# Designing a minibinder against a putative NUDIX family hydrolase from Verrucomicrobiota

Target sequence: MHNIRTVEAAGGLTLDANDKILFIFKDGRWDLPKGLIERSNSASQTALTEVAEETGLESADLRVLTELIPTVHVSKFSKTRTLKQTRWFLLRHNGATSTFTPQREEGIVHCDWIPLWDLERPLANCPARIHYLVNFWLKVRKEISL

Starting binder: MSNNPVFFLEVDPNDPDLPKIIKLMAKMVKPHFKKMKKKYKKSLKEIAKDEPIRKTKGGIALLLSEEILEELEKEE

All structures and outcomes here are computational predictions about the interface, not measurements.

## Step 1: F7W/H32N/Y40R/A61F

Q: What is the expected binding outcome of F7W/H32N/Y40R/A61F?

A: Probably much weaker binding, so the starting design remains the template, the best design so far. In it, binder Phe7 rests against target Ile69 and Pro70, His32 hydrogen-bonds to target Gln85, and Tyr40 covers the target's hydrophobic Leu68, Phe136, Val140 and Ile144. Binder Ala61 makes no lasting contact. A charged arginine may suit that hydrophobic patch poorly, but the variant cannot be placed reliably, and no single substitution can be blamed.

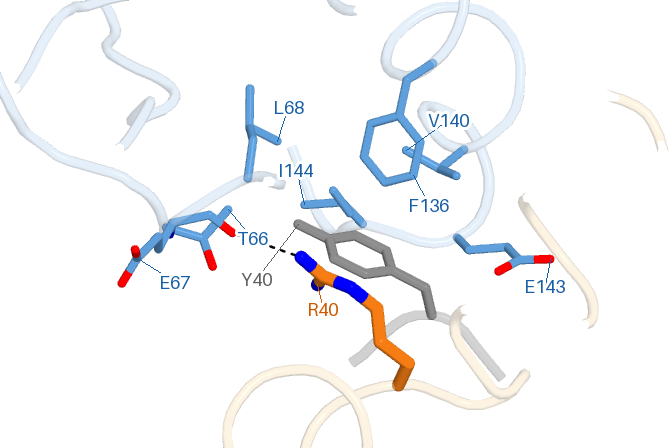
Y40R near target Leu68, Phe136, Val140 and Ile144, with the old side chain gray, the new one orange and target residues blue. Here and below, any dashes link polar atoms that lie close in one sampled model; only those that persist from model to model count as bonds in the text.

## Step 2: F8M/K41F

Q: Is F8M/K41F likely to improve, impair or maintain binding?

A: It likely maintains it, and the template stays. In the binder's first strand, Met8 meets target Ala128, Arg129 and Tyr132 as phenylalanine does, though its backbone hydrogen bond to target Val72 lapses. Binder position 41 stays off the interface. A flexible hydrophobic side chain seems able to stand in for the ring.

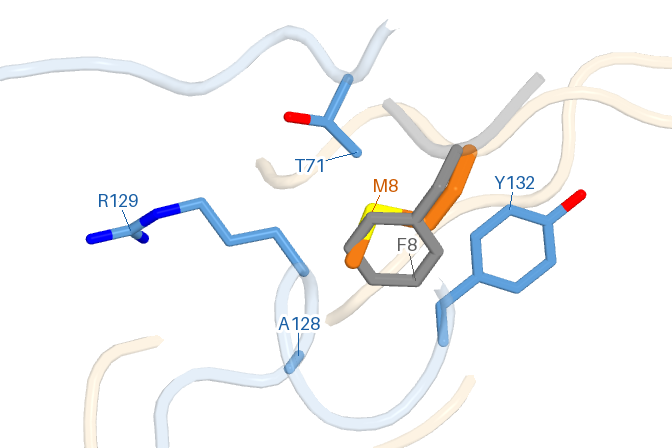
F8M beside target Ala128, Arg129 and Tyr132.

## Step 3: M25F/K41Y

Q: Imagine a binder that differs from the template only by M25F/K41Y. How would its affinity compare?

A: Its predicted affinity is higher, and it becomes the template. In the binder's first helix, Met25 touches target Val72, His73 and Leu83, whereas Phe25 touches only Val72. Binder Val11 and Ile21 now reach target Val74, so the rigid ring may help seat its neighbours. Binder Tyr41 has no lasting target contact, but its contribution cannot be separated out.

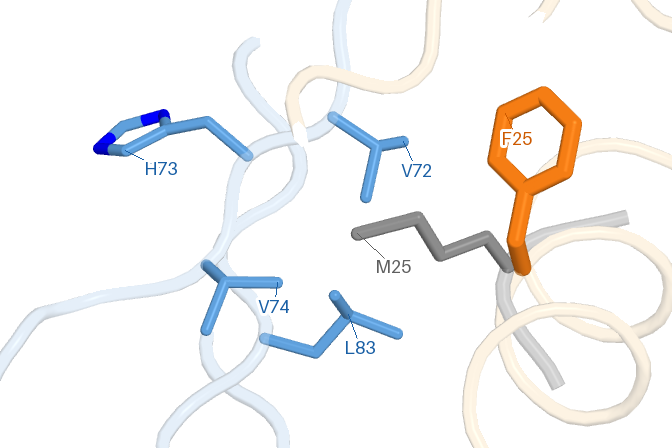
M25F near target Val72, His73, Val74 and Leu83.

## Step 4: F8M/E10V/V11A/L44I

Q: Could F8M/E10V/V11A/L44I weaken the interaction?

A: Yes, it likely weakens it greatly, and the variant is dropped. Binder Val10 keeps the backbone pairing with target Val72 and Val74 but loses glutamate's salt bridge to target Arg129. Binder Met8 also leaves Arg129, Ala11 only grazes target Val74, and Ile44 gives up faint contacts. Since F8M is tolerated in step 2, the lost charge pair is a plausible cause.

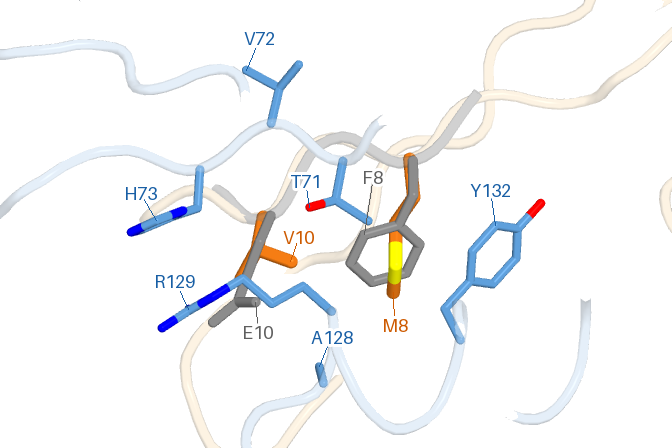
E10V and F8M near target Val72, His73, Arg129 and Tyr132.

## Step 5: E10F/I47W

Q: Does the E10F/I47W variant hold onto the target as well as before?

A: No, it is predicted to hold far less well, and the template stays. Binder Phe10 spreads over target Thr71, His73, Ala128, Arg129 and Tyr132, but loses the salt bridge and the backbone bond to target Val74. Binder Phe8 loses touch with Ala128 and Arg129, while Trp47 meets target Phe136 and Lys139 as isoleucine does. Extra nonpolar contact apparently cannot replace glutamate's polar bonds.

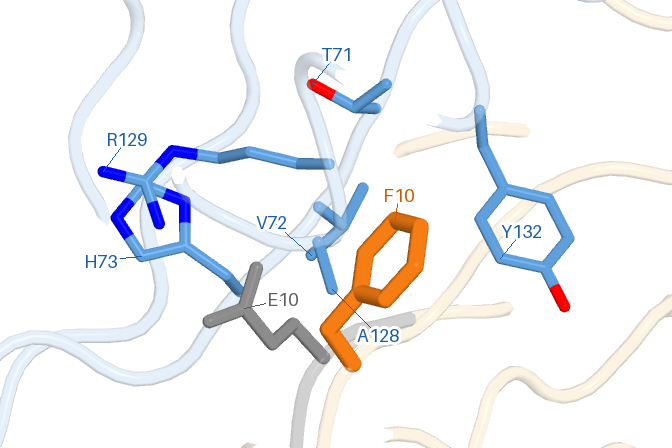
E10F among target Thr71, His73, Ala128, Arg129 and Tyr132.

## Step 6: F7K/M28E

Q: What should F7K/M28E do to binding?

A: It probably diminishes it sharply, so neither substitution is kept. Binder Lys7 abandons target Ile69 and Pro70. Binder Glu28 still touches target Thr6, but loses methionine's contacts with target Leu83 and Gln85. Both put a charge in place of a hydrophobic side chain, and either could be costly.

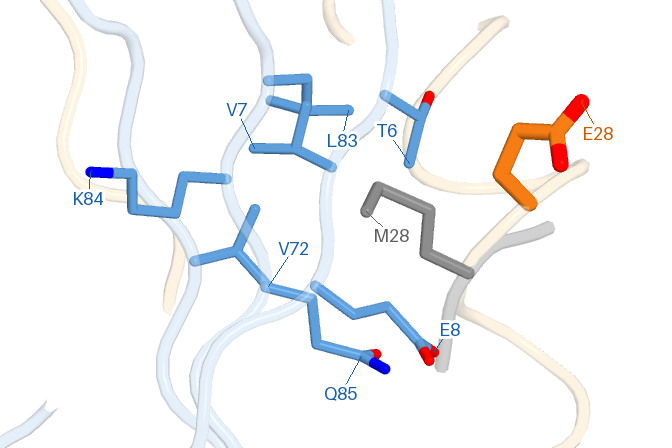
M28E near target Thr6, Leu83 and Gln85.

## Step 7: F25V/Y40W

Q: Would F25V/Y40W improve, impair or maintain binding?

A: It likely impairs it severely, and the template stays. Binder Val25 touches target Val72 and Leu83, while Trp40 keeps tyrosine's contacts and adds target Ile144. These local contacts do not explain the result. Elsewhere, binder Val6 and Glu10 lose backbone bonds to target Tyr132 and Val74, suggesting that the altered side-chain sizes unsettle the strand.

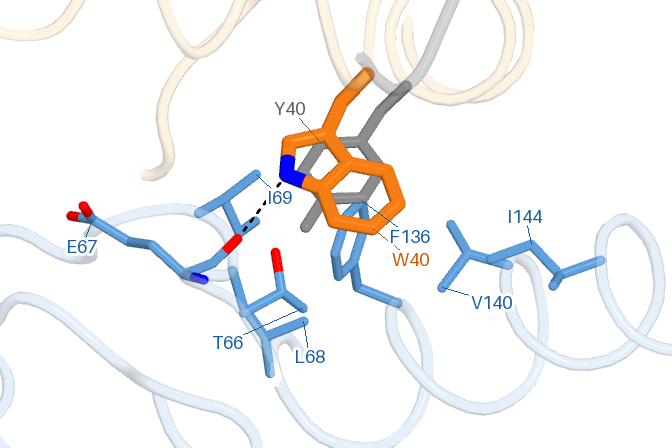
Y40W near target Glu67, Leu68, Phe136, Val140 and Ile144.

## Step 8: F25W/M36Q

Q: How would affinity compare with the template's after F25W/M36Q?

A: It is predicted to be lower, and the pair is dropped. Binder Trp25 touches target Val72 as phenylalanine does. Binder Gln36 trades methionine's packing against target Glu67, Leu68 and Ile69 for hydrogen bonds to the backbone of Glu67 and Leu68. Binder Lys35 and Lys39 lose their bonds to Glu67, so the new bonds may simply displace existing ones.

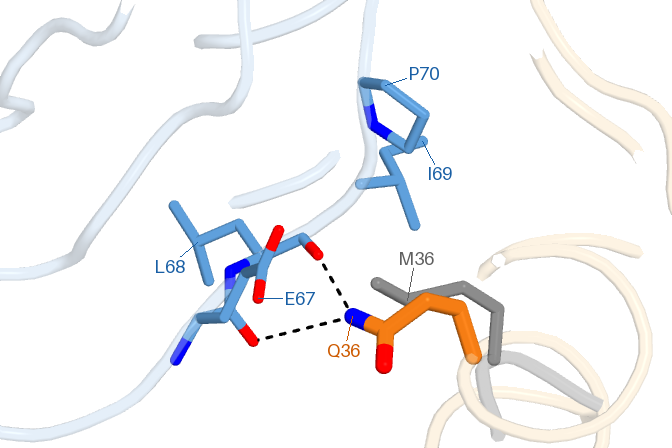
M36Q beside target Glu67, Leu68 and Ile69.

## Step 9: K20E/K35R/M36I/T56I

Q: Could K20E/K35R/M36I/T56I weaken the interaction?

A: That is unlikely; it is predicted to strengthen it, and this becomes the template. Binder Arg35 keeps the salt bridge to target Glu67 and adds hydrogen bonds to the backbone of Glu67 and Leu68, a job suited to arginine's broad guanidinium group. Binder Ile36 touches only target Ile69, perhaps leaving room for it. Binder Glu20 stays against target Ile4 but loses a bond to target His2, and Ile56 makes no lasting contact. The credit belongs to the set.

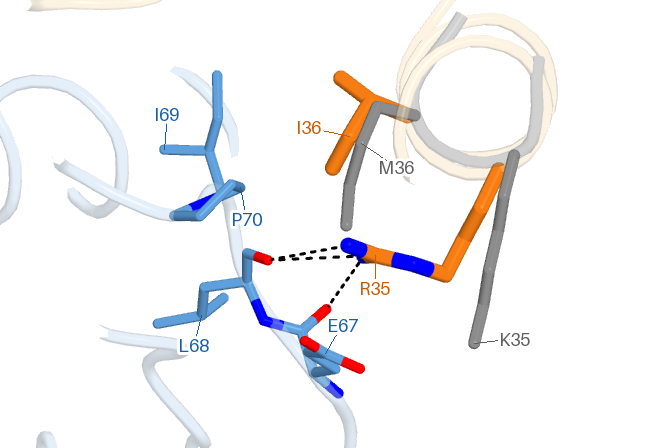
M36I and K35R near target Glu67, Leu68 and Ile69.

## Step 10: V6R/E10V/D15Q/S43K

Q: Does the V6R/E10V/D15Q/S43K variant grip the target as well as the template does?

A: No, its predicted grip is far weaker, and it is dropped. No trustworthy bound structure emerges. In the template, binder Glu10 and Asp15 pair with target Arg129 and Arg81, Ser43 bonds to target Lys139 and Glu143, and the Val6 backbone bonds to target Tyr132. Removing acids and adding bases plausibly works against these positively charged parts of the target.

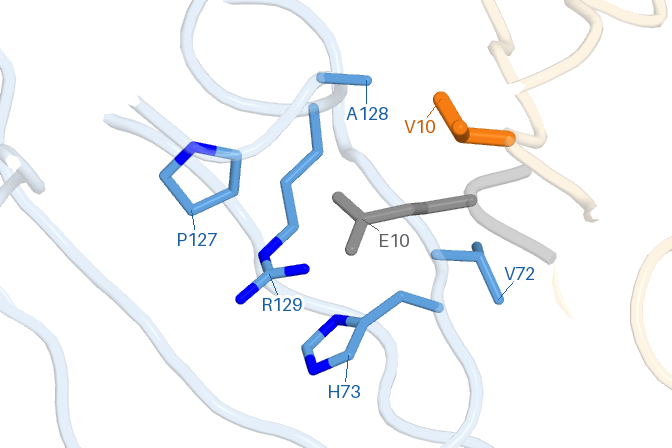
The site of E10V near target His73, Ala128 and Arg129.

## Step 11: V6F/H32Q/K42G/G58S

Q: What binding outcome is expected from V6F/H32Q/K42G/G58S?

A: Probably a large loss, so the template stays. Binder Gln32 still touches target Arg87 but loses histidine's contact with target Pro70 and bond to Gln85. Binder Arg35 now sits near the like-charged Arg87. Binder Phe6 loses the backbone bond to target Tyr132, Gly42 leaves target Glu143, and Ser58 changes little. The histidine ring may help organize this region, though the losses are spread widely.

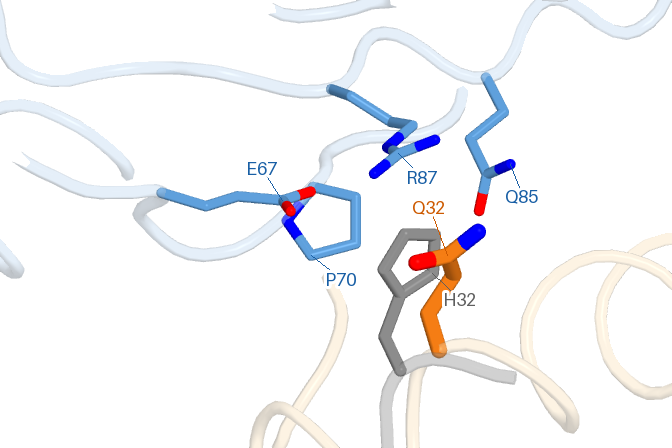
H32Q near target Pro70, Gln85 and Arg87.

## Step 12: V11I/D17S/L24Q/Y40L

Q: Is binding likely to be improved, impaired or maintained by V11I/D17S/L24Q/Y40L?

A: It is likely much impaired, and none is kept. Binder Ser17 loses aspartate's bond to target His2 and salt bridge to Arg81. Binder Leu40 keeps the hydrophobic contacts but cannot hydrogen-bond through its side chain to the target's Glu67 backbone. Binder Ile11 still meets target Val74, and Gln24 brings a polar group against target Ile4, Thr6 and Leu83. The missing polar links may matter most.

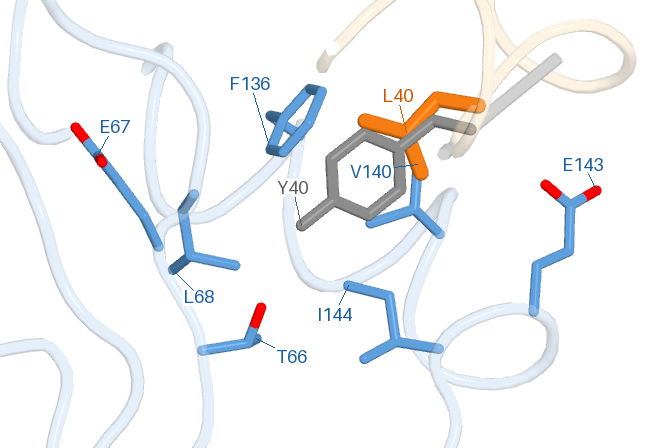
Y40L near target Glu67, Phe136, Val140 and Ile144.

## Step 13: E20K/R35K/S43A/I56T

Q: Suppose the template changes only by E20K/R35K/S43A/I56T. How would affinity compare?

A: Predicted affinity is far lower, and the template stays. This reverses most of step 9 while keeping binder Ile36. Binder Lys35 makes no lasting contact, and Ala43, lacking a hydroxyl, loses the bonds to target Lys139 and Glu143. Binder Lys20 still touches target Ile4, and Thr56 reaches target Ala128. The polar anchors at positions 35 and 43 are the likeliest losses to count.

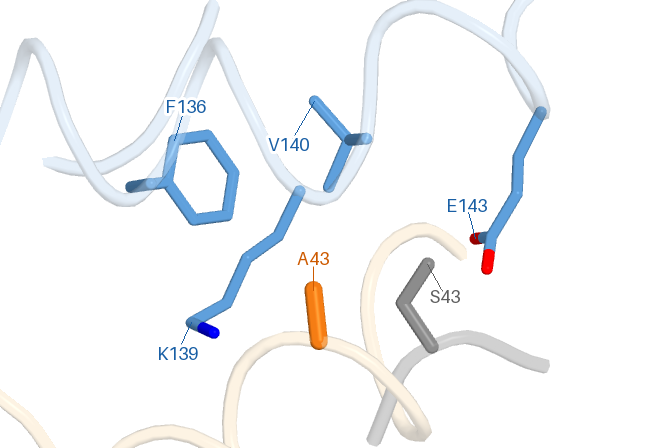
S43A near target Phe136, Lys139, Val140 and Glu143.

## Step 14: V6F/K42S

Q: Might V6F/K42S weaken the interaction?

A: Yes, it likely does, and the pair is dropped. Binder Phe6 keeps the backbone bond to target Tyr132 without adding contact. The short Ser42 only brushes target Glu143, so a long, positive side chain may suit that acidic spot better.

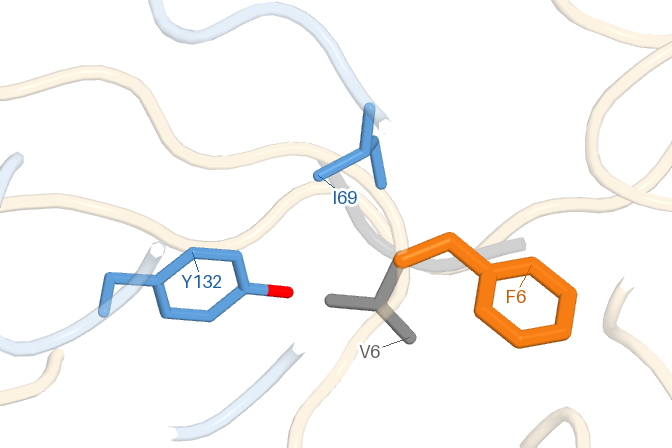
V6F near target Ile69 and Tyr132.

## Step 15: D17E/K39L

Q: Does the D17E/K39L variant hold on as well as before?

A: Yes, it is predicted to hold about as well, and the template stays. In a binder loop, Glu17 keeps the salt bridge to target Arg81 while losing target His2. Binder Leu39 gives up lysine's hydrogen bond to target Thr66. The His2 and Thr66 contacts therefore look dispensable.

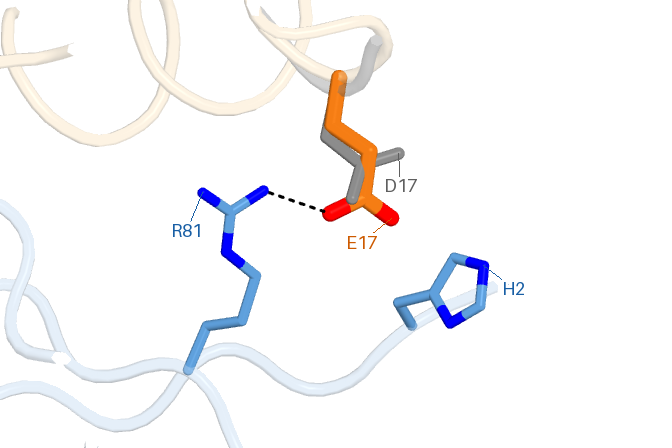
D17E beside target His2 and Arg81.

## Step 16: V11I/F25Y/H32N/K39R

Q: What is the expected effect of V11I/F25Y/H32N/K39R on binding?

A: Probably a steep decline, so the template stays. Binder Ile11 and Tyr25 keep the existing contacts, and Arg39 adds a bond to the target's Glu67 backbone, which binder Arg35 loses. Binder Asn32 still bonds to target Gln85 but leaves Pro70 and Arg87. As in step 11, Arg35 ends up near target Arg87, again hinting at a role for the histidine ring.

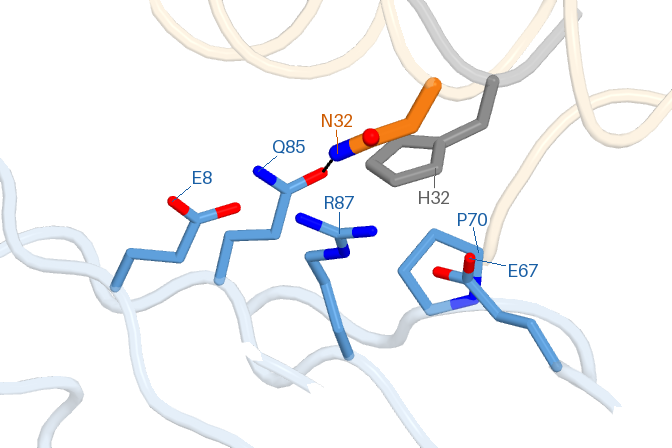
H32N near target Glu67, Pro70, Gln85 and Arg87.

## Step 17: E10A/K42D

Q: Should E10A/K42D improve, impair or maintain binding?

A: It likely impairs it, and neither is kept. Binder Ala10 preserves the strand pairing but loses the links to target Ala128 and Arg129. Binder Asp42 gains a backbone bond to target Glu143, yet puts a negative charge beside it. Both substitutions appear to worsen the match of charges.

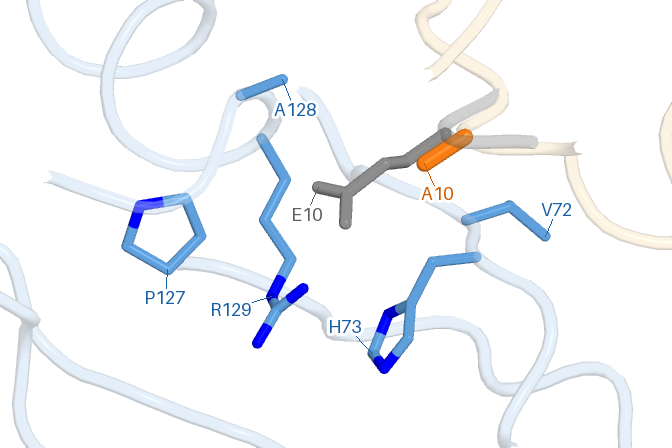
E10A near target His73, Ala128 and Arg129.

## Step 18: E10K/R35E

Q: How would a binder carrying E10K/R35E compare with the template in affinity?

A: Its predicted affinity is far lower, so the template stays. Binder Lys10 keeps the strand pairing but loses target Ala128 and Arg129, and Glu35 loses target Glu67 and Leu68. Each reversal gives the binder residue the same charge as its former partner, which plausibly explains the drop.

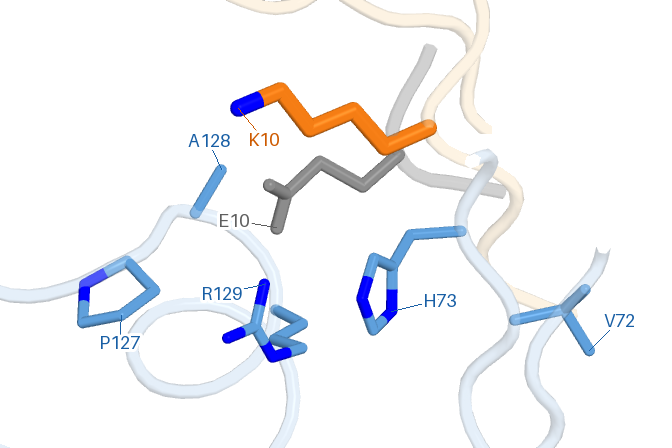
E10K near target His73, Ala128 and Arg129.

## The overall best design

The template from step 9 carries K20E/M25F/K35R/M36I/K41Y/T56I. It is predicted to bind far better than the starting design, with a confidently modelled interface.

Final binder: MSNNPVFFLEVDPNDPDLPEIIKLFAKMVKPHFKRIKKKYYKSLKEIAKDEPIRKIKGGIALLLSEEILEELEKEE

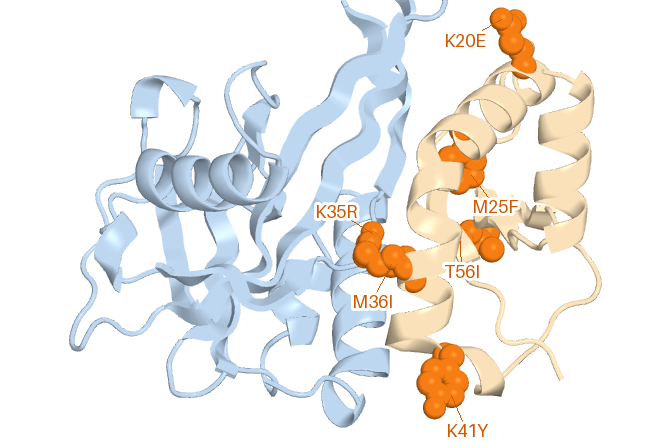
The final complex, with the target pale blue, the binder pale orange and side chains that differ from the start as orange spheres.

## What the predictions favor

The predictions favor a binder strand paired with target Val72 and Val74, carrying glutamate at position 10 to meet target Arg129. Every variant replacing that glutamate fares worse, though always alongside other substitutions. Binder positions 7 and 8 suit hydrophobic side chains, and acids at 15 and 17 complement target Arg81.

Along the binder helix, they favor Phe25 against target Val72, Met28 against target Leu83, and His32 among target Pro70, Gln85 and Arg87. Binder Arg35, beside Ile36, engages target Glu67 and the adjoining backbone. Binder Tyr40 combines a hydrogen bond with cover for target Phe136, Val140 and Ile144, while Lys42 and Ser43 meet target Glu143.

Methionine at binder position 8, glutamate at 17 and leucine at 39 appear tolerated. The predictions argue against facing like charges, placing charges on hydrophobic patches, and trading polar anchors for extra bulk.